A nanobody against a phage tail assembly protein

Target, a phage tail assembly protein from Gammaproteobacteria: MRARAPSRSTSPAWAWSGCSVMSEEIVIQLKHPVTYTADKFEGGGERTLEELRLPPRIKAKHLRAMDQAKGEIGKVLALVMAMTGLPQAAVDELDSADVEAVTEALAGPLSGSPGTGPTSSG

Starting nanobody: QVQLQESGGGLVQAGGSLRLSCAASGRTSGIFLMGWFRQAPGKEREFVAAIFRRTGSTKYVDSVKGRFTISRDNSKNTVYLEMNSLKPEDTAVYYCGAASPLQVLLGLGEDSFYWGQGTQVTVSS

Structure prediction before any mutation:
């Protein structure tokens, strides 16, 4: 008797071994929940955001959204908007620690090479 | 516009301990991540440890886990590396680095990194 999820007993064995490729959304619990006013086409009223839900990978459309924004923080916020579908009104209220948590969750590898490290530029 | 100043390096026997400090000054509000990298003679620079300034989240290279601890004191814009159970293979110049949000997110080019001058750590057997 296999102790896997009982609802999937008819799946082929290779499909079960591939359950890891059904990556879940990245869910980030906000340390500082956000309250914002929803647009009238969304039913209006005050909304409270307690978590962010992000797709597991950045797609080209998300990169395009970043390229259209100015400044490093602006590009990060544009990425959050594109990946979550949240309005600017909500994203602009995110605490900086929660923005940092997003960047960590989506992080790429860091380079070890110093561009201006031991030089006397500073 | 960020300056990083390392201190705390030196010579220590194997099994000993050292504490490195890195003080950041200037326009530090754009820095999300601070950390330590090291370069041994004839080798490429490698990542050692990093801490996210706002959340306190930490990352370590496997070879130092359990022996090194990174911490921060945001009131002083300073990060620390406590190095215990030091081994000769830990011998290197240790560089403090600071990364912007885009460097953290996309691994962009080195021009956005801020680097210190480095501090020598030598572990004798």
């Amino acid at each position: 008797m296999r102790a896997r999820a009982p609802s999937r007993s008819t799946s082929p064995a290779w499909a079960w071994s591939g359950c890891s490729v059904m990556s879940e959304e990245i869910v980030i619990q906000l340390k500082h929940p956000v309250t914002y006013t929803a647009d009238k086409f969304e039913g209006g009223g005050e909304r409270t955001l307690e978590e962010l839900r992000l797709p597991p990978r950045i797609k080209a459309k998300h990169l395009r959204a970043m390229d259209q924004a100015k400044g490093e923080i602006g590009k990060v916020l544009a990425l959050v908007m594109a990946m979550t579908g949240l309005p600017q009104a909500a994203v602009d209220e995110l605490d900086s620690a929660d923005v940092e948590a997003v960047t960590e969750a989506l992080a790429g590898p860091l380079s070890g090479s110093p561009g201006t490290g031991p030089t006397s530029s500073g | 516009q960020v300056q990083l100043q390392e201190s705390g390096g030196g010579l220590v026997q194997a099994g000993g301990s050292l504490r490195l400090s890195c003080a950041a000054s200037g326009r530090t509000s754009g820095i999300f991540l601070m950390g330590w990298f090291r370069q041994a003679p004839g080798k490429e620079r490698e990542f050692v440890a990093a801490i996210f300034r706002r959340t306190g989240s930490t990352k370590y290279v496997d070879s130092v886990k359990g022996r090194f601890t990174i911490s921060r004191d945001n009131s002083k814009n300073t990060v620390y590396l406590e190095m215990n159970s030091l081994k000769p293979e830990d011998t290197a110049v240790y560089y403090c680095g600071a990364a912007s949000p885009l460097q953290v997110l996309l691994g962009l080019g080195e021009d956005s990194f801020y680097w210190g001058q480095g501090t020598q750590v030598t572990v004798s057997s």

The site comprised two helical stretches of the target, around Glu72 to Leu79 and Ser96 to Leu106, and the loop following them. It offered hydrophobic side chains alongside the acidic Glu72, Glu100 and Glu104. Numbering runs sequentially along each chain. All structures and outcomes here were computed, not measured. Each mutant was made from the incumbent, the best design so far, and compared with it.

The takeaway for Ser100Asp was that predicted binding held steady. In CDR3, the serine had hydrogen-bonded to target Glu72. Aspartate lay against that glutamate despite their like charges, and the pose shifted. The starting design remained the incumbent.

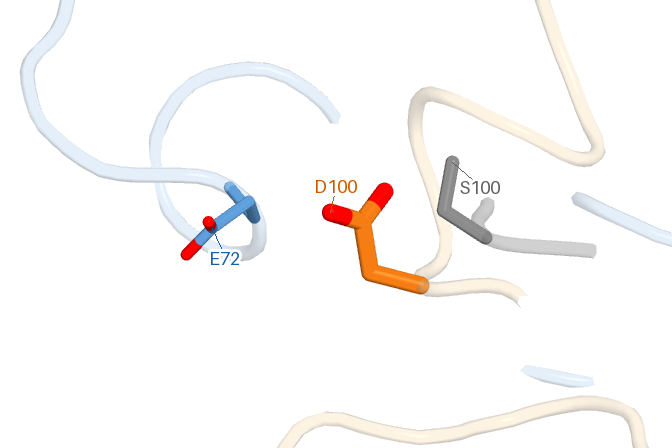
Ser100Asp beside target Glu72, with the old side chain gray, the new one orange and the target residue blue. The close-ups each come from a single predicted structure, whose polar contacts are dashed; only those that persist from model to model count as bonds in the text.

Pro101Leu was worth a look, because it severely impaired modelled binding. This CDR3 proline had rested on target Ile73 and Val76, and with leucine the nanobody could not be placed reliably. The compact, rigid ring may have helped shape the loop, and it was kept.

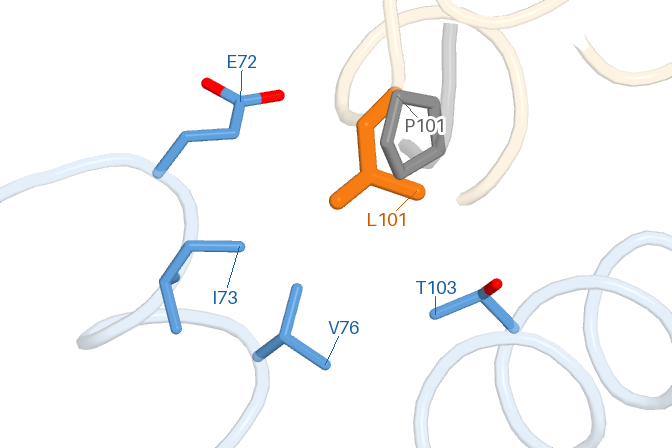
Pro101Leu with target Glu72, Ile73, Val76 and Thr103.

Per the model, Leu33Ile probably lowered affinity, and it was dropped. Either side chain at this CDR1 position touched target Leu110, but the pose moved. Binder Arg54 lost its hydrogen bond to target Ser96, while binder Tyr95 and Pro101 parted from target Pro118 and Ile73, respectively. Branching nearer the backbone may have disturbed the fit.

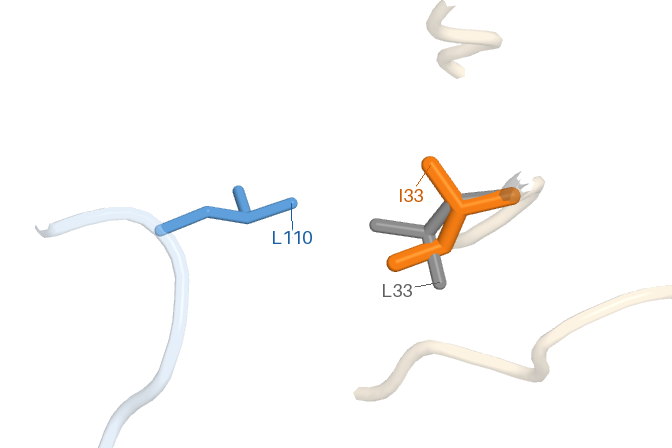
Leu33Ile near target Leu110, with the old binder laid onto the new pose.

For Glu110Asp, the upshot was little change in predicted binding. The CDR3 glutamate had touched target Ser113, whereas the shorter aspartate found no consistent partner. The pose shifted, bringing framework Phe47 against target Trp14 but costing the hydrogen bond to target Ser96 and the contact with target Pro118. The incumbent stood.

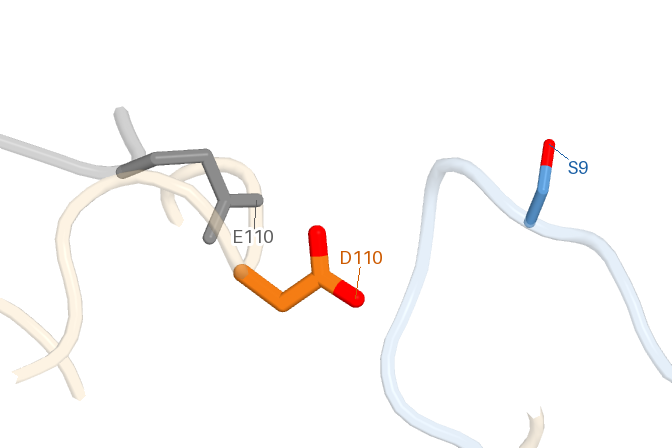
Glu110Asp near target Ser9, with the old binder laid onto the new pose.

Val104Phe was notable for a steep fall in computed binding. The CDR3 valine had sat against target Thr103, with a hydrogen bond between its backbone and that of target Gly108. The mutant had no dependable pose, perhaps because the ring was too bulky for so close an approach, and was discarded.

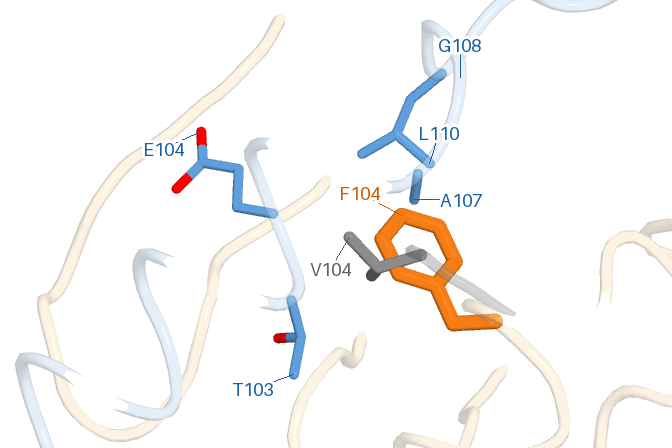
Val104Phe with target Thr103, Glu104, Ala107, Gly108 and Leu110.

According to the model, Leu33Asn probably cut affinity sharply. The CDR1 leucine had met target Leu110, and its polar replacement left the complex uncertain. Together with the milder loss from isoleucine, this suggested that both hydrophobicity and shape mattered. Leucine stayed.

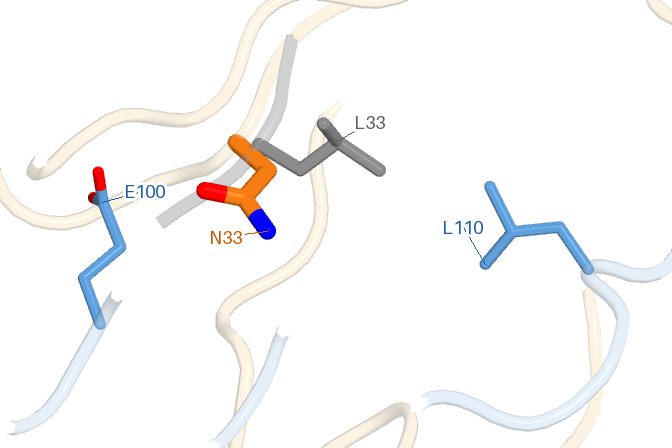
Leu33Asn laid onto the earlier pose, near target Glu100 and Leu110.

The takeaway for Thr55Trp was that predicted binding deteriorated badly. In CDR2, threonine had nestled against target Glu100 and made both backbone and side-chain hydrogen bonds to it. Tryptophan, far larger and lacking the hydroxyl, presumably could not reproduce that arrangement. No convincing pose emerged, and the change was dropped.

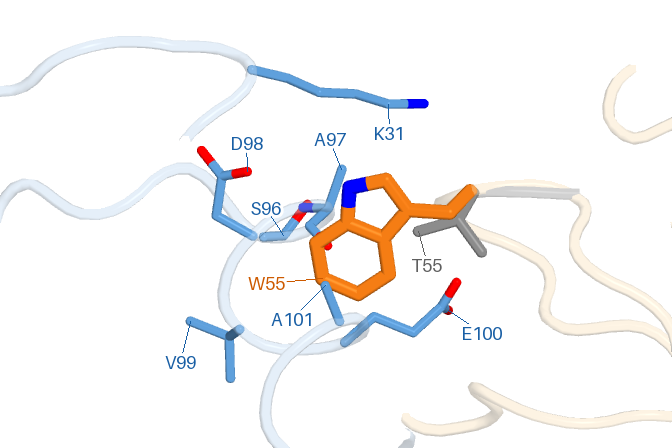
Thr55Trp laid onto the earlier pose, near target Lys31 and Ser96 through Ala101.

Phe32Leu merited a look, because it greatly weakened modelled binding. The CDR1 ring had bridged the two helical stretches, touching target Ile73, Val99, Glu100 and Thr103. Leucine was also hydrophobic but probably too small to span them, and the nanobody's placement became doubtful. Phenylalanine was retained.

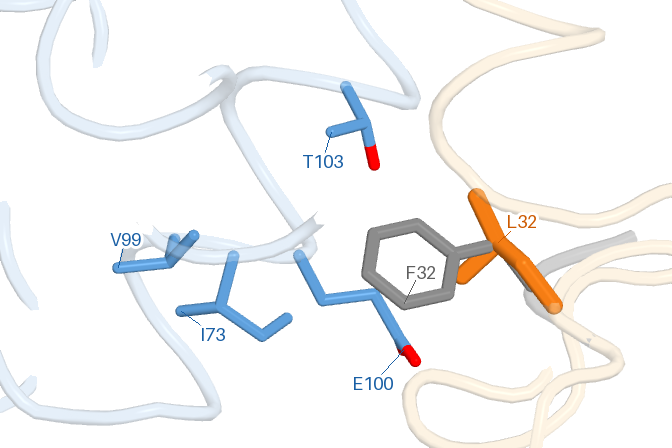
Phe32Leu among target Ile73, Val99, Glu100 and Thr103.

Per the model, Leu102Ser probably did not alter affinity. This CDR3 position traded packing against target Glu72 and Lys75 for backbone and side-chain hydrogen bonds to Glu72. Elsewhere the binder gained contacts with target Ala101 and Glu72, while its Arg54 lost the bond to target Ser96 and its Pro101 left target Ile73. Gains and losses seemed to cancel, and the incumbent stood.

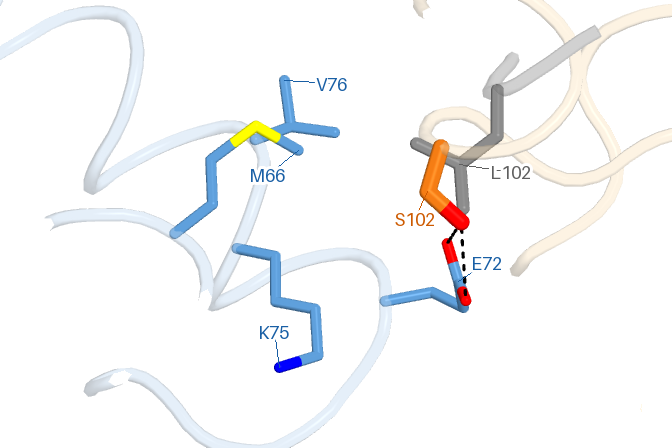
Leu102Ser with target Met66, Glu72, Lys75 and Val76.

For Arg53Lys, the result was that expected binding held level. Both positively charged side chains only grazed target Glu100 from CDR2, which may explain the tolerance. Binder Tyr95 and Pro101 lost their respective contacts with target Pro118 and Ile73 at no evident cost. The change was not adopted.

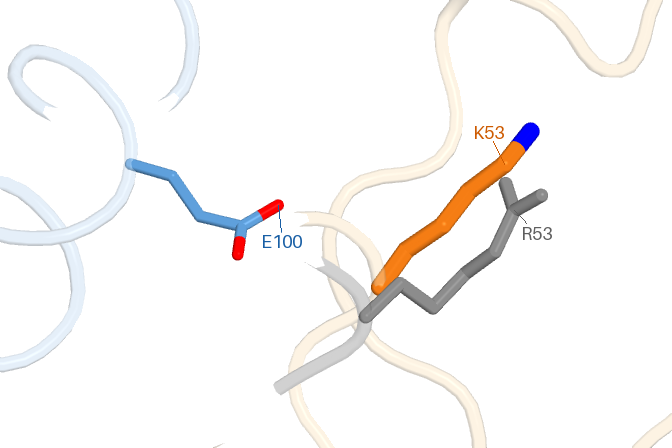
Arg53Lys beside target Glu100.

Leu105Tyr was of interest because it heavily impaired predicted binding. The CDR3 leucine had occupied a largely hydrophobic patch formed by target Val76, Leu79, Thr103 and Leu106. Tyrosine's larger ring and polar hydroxyl probably suited that space poorly. The mutant gave no trustworthy pose and was set aside.

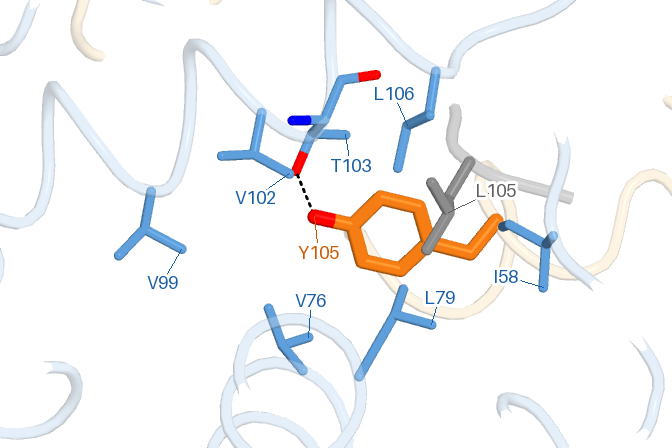
Leu105Tyr among target residues including Val76, Leu79, Thr103 and Leu106.

By the model's estimate, Leu105Asn probably lowered affinity a great deal. Asparagine brought an amide of roughly leucine's size to the same patch, and the binding mode became unclear. The two replacements together implied a need for a nonpolar side chain of moderate size, so leucine stayed.

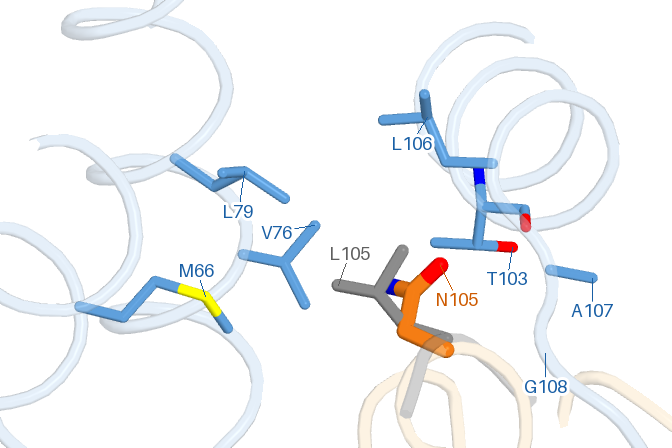
Leu105Asn laid onto the earlier pose, near target residues including Val76, Leu79, Thr103 and Leu106.

The takeaway for Thr55Asn was a large loss of computed binding. Asparagine can form hydrogen bonds, yet no reliable complex was found with it. As with tryptophan, the likely problem was losing the particular geometry that threonine presented to target Glu100. The incumbent was unchanged.

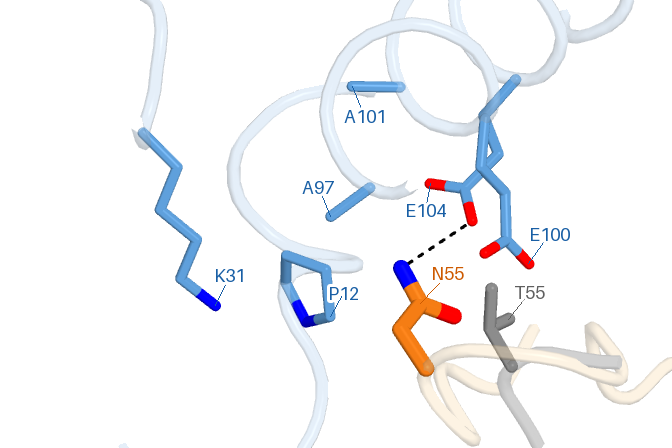
Thr55Asn with target residues including Ala97, Glu100, Ala101 and Glu104.

Phe52Leu was worth noting, because it strongly impaired modelled binding. The CDR2 ring had lain against target Glu100 and Glu104, a helical turn apart. Leucine probably offered too little flat surface to cover their side-chain carbons. It yielded no credible pose and was dropped.

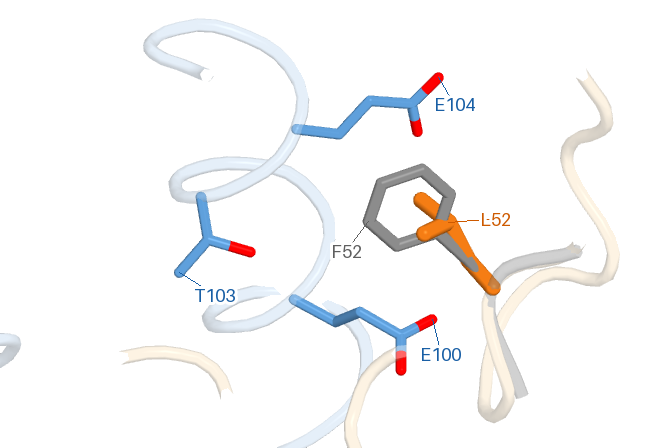
Phe52Leu laid onto the earlier pose, near target Glu100, Thr103 and Glu104.

Per the model, Arg54Ser probably reduced affinity drastically. This CDR2 arginine had touched target Ser96, Ala97 and Glu100, with a hydrogen bond to Ser96 and both a salt bridge and a backbone hydrogen bond to Glu100. Serine lacked the reach and the charge, which may be why the pose became uncertain. Arginine was kept.

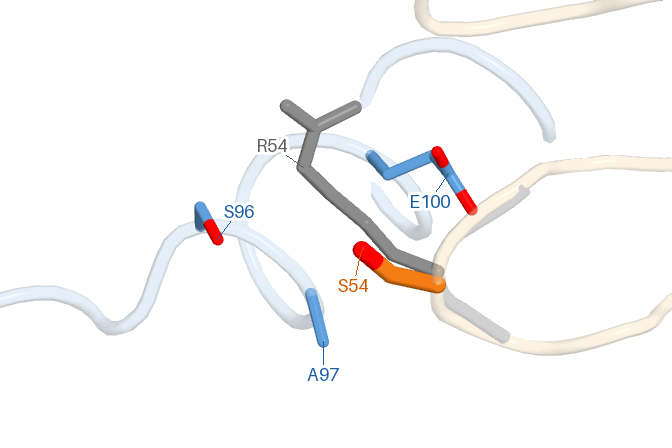
Arg54Ser laid onto the earlier pose, near target Ser96, Ala97 and Glu100.

For Phe52Lys, the upshot was much poorer predicted binding. A positive charge might have seemed a match for target Glu100 and Glu104, but the nanobody could not be positioned with confidence. As with leucine, losing the aromatic face appeared to be the trouble, and the incumbent stood.

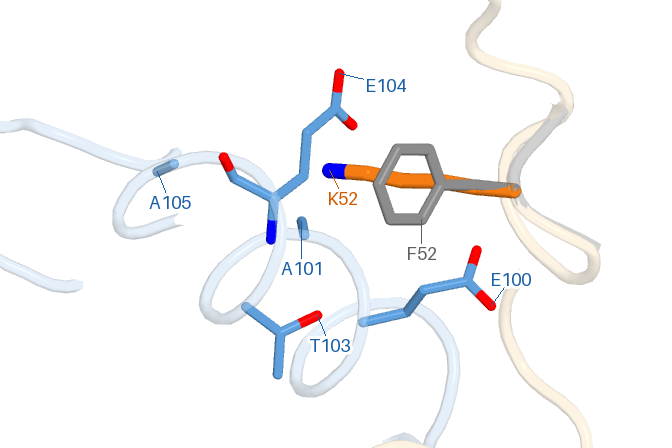
Phe52Lys laid onto the earlier pose, near target residues including Glu100, Thr103 and Glu104.

Phe52Trp was worth a look, because it improved modelled binding. Tryptophan kept the contacts with target Glu100 and Glu104 and also reached Thr103 and Ala107. Binder Phe47, Thr55 and Val104 gained contacts with target Ser111, Ala101 and Ala107, respectively, although binder Pro101 left target Ile73. The broader aromatic face apparently covered the helix more fully. This mutant became the incumbent.

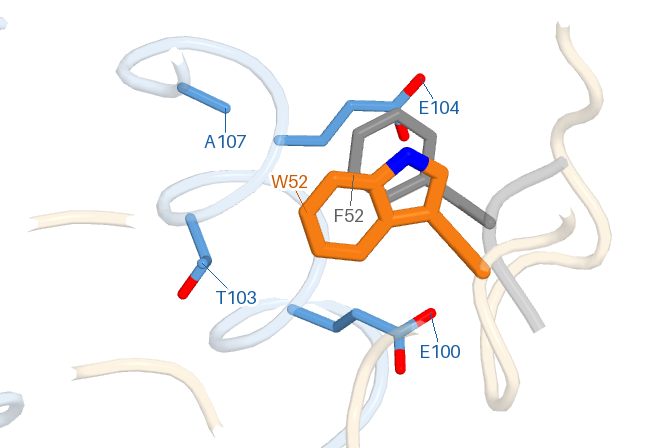
Phe52Trp with target Glu100, Thr103, Glu104 and Ala107.

According to the model, Ser100Gly, made with Trp52 in place, probably boosted affinity. Glycine gave up the CDR3 serine's hydrogen bond to target Glu72 and hardly brushed that residue. Binder Thr55 gained a hydrogen bond to target Glu104, while binder Val104 lost contact with target Thr103. These contacts did not clearly explain the gain, though glycine may have let the loop settle differently. The change was carried forward.

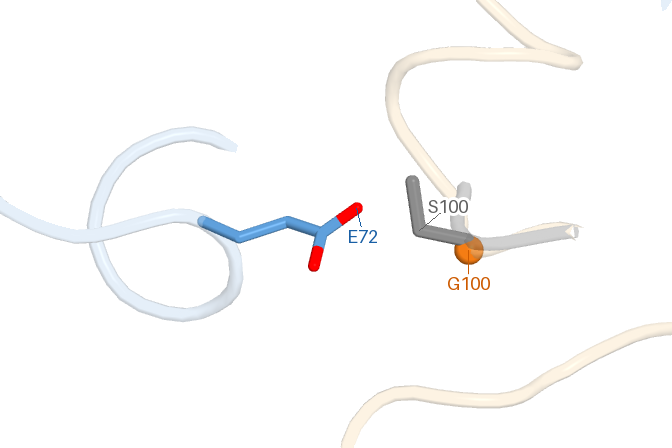
Ser100Gly near target Glu72, with the old binder laid onto the new pose.

The best design overall was Phe52Trp + Ser100Gly. Its predicted binding was far better than that of the starting nanobody, and its interface was modelled with moderate confidence.

Final nanobody: QVQLQESGGGLVQAGGSLRLSCAASGRTSGIFLMGWFRQAPGKEREFVAAIWRRTGSTKYVDSVKGRFTISRDNSKNTVYLEMNSLKPEDTAVYYCGAAGPLQVLLGLGEDSFYWGQGTQVTVSS

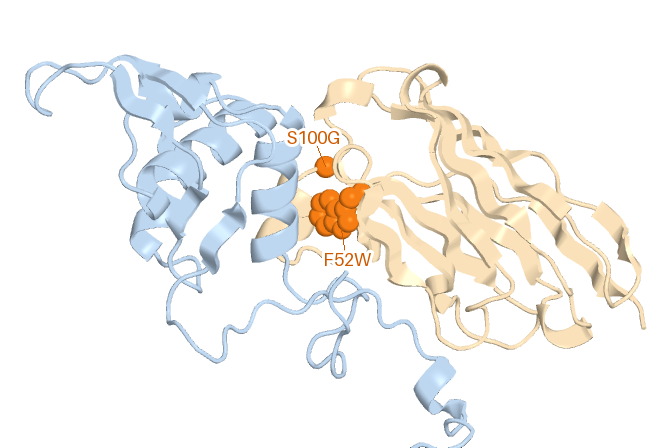
The whole final complex, with the target pale blue, the binder pale orange and side chains that differ from the start as orange spheres.

On this target, the predictions favored aromatic rings against the helices: phenylalanine at binder position 32 and, better than phenylalanine, tryptophan at 52. They also favored closely fitting nonpolar residues, with binder Leu33 on target Leu110, Pro101 on target Val76, Val104 by target Ala107, and Leu105 among target Leu79, Thr103 and Leu106. Target Glu100 was best served by the long, positive side chain of binder Arg54 and the small, hydroxyl-bearing Thr55, which in the final design joined binder Ser57 in hydrogen-bonding to target Glu104.

Glycine was preferred to serine at binder position 100, while positions 53, 102 and 110 each tolerated the one replacement tried. The predictions argued against removing the ring at 32 or 52, adding bulk at 55, 101, 104 or 105, putting a polar residue at 33 or 105, or shortening Arg54 to serine. Even the modest changes Leu33Ile and Thr55Asn were disfavored, so shape appeared to matter as well as chemical class.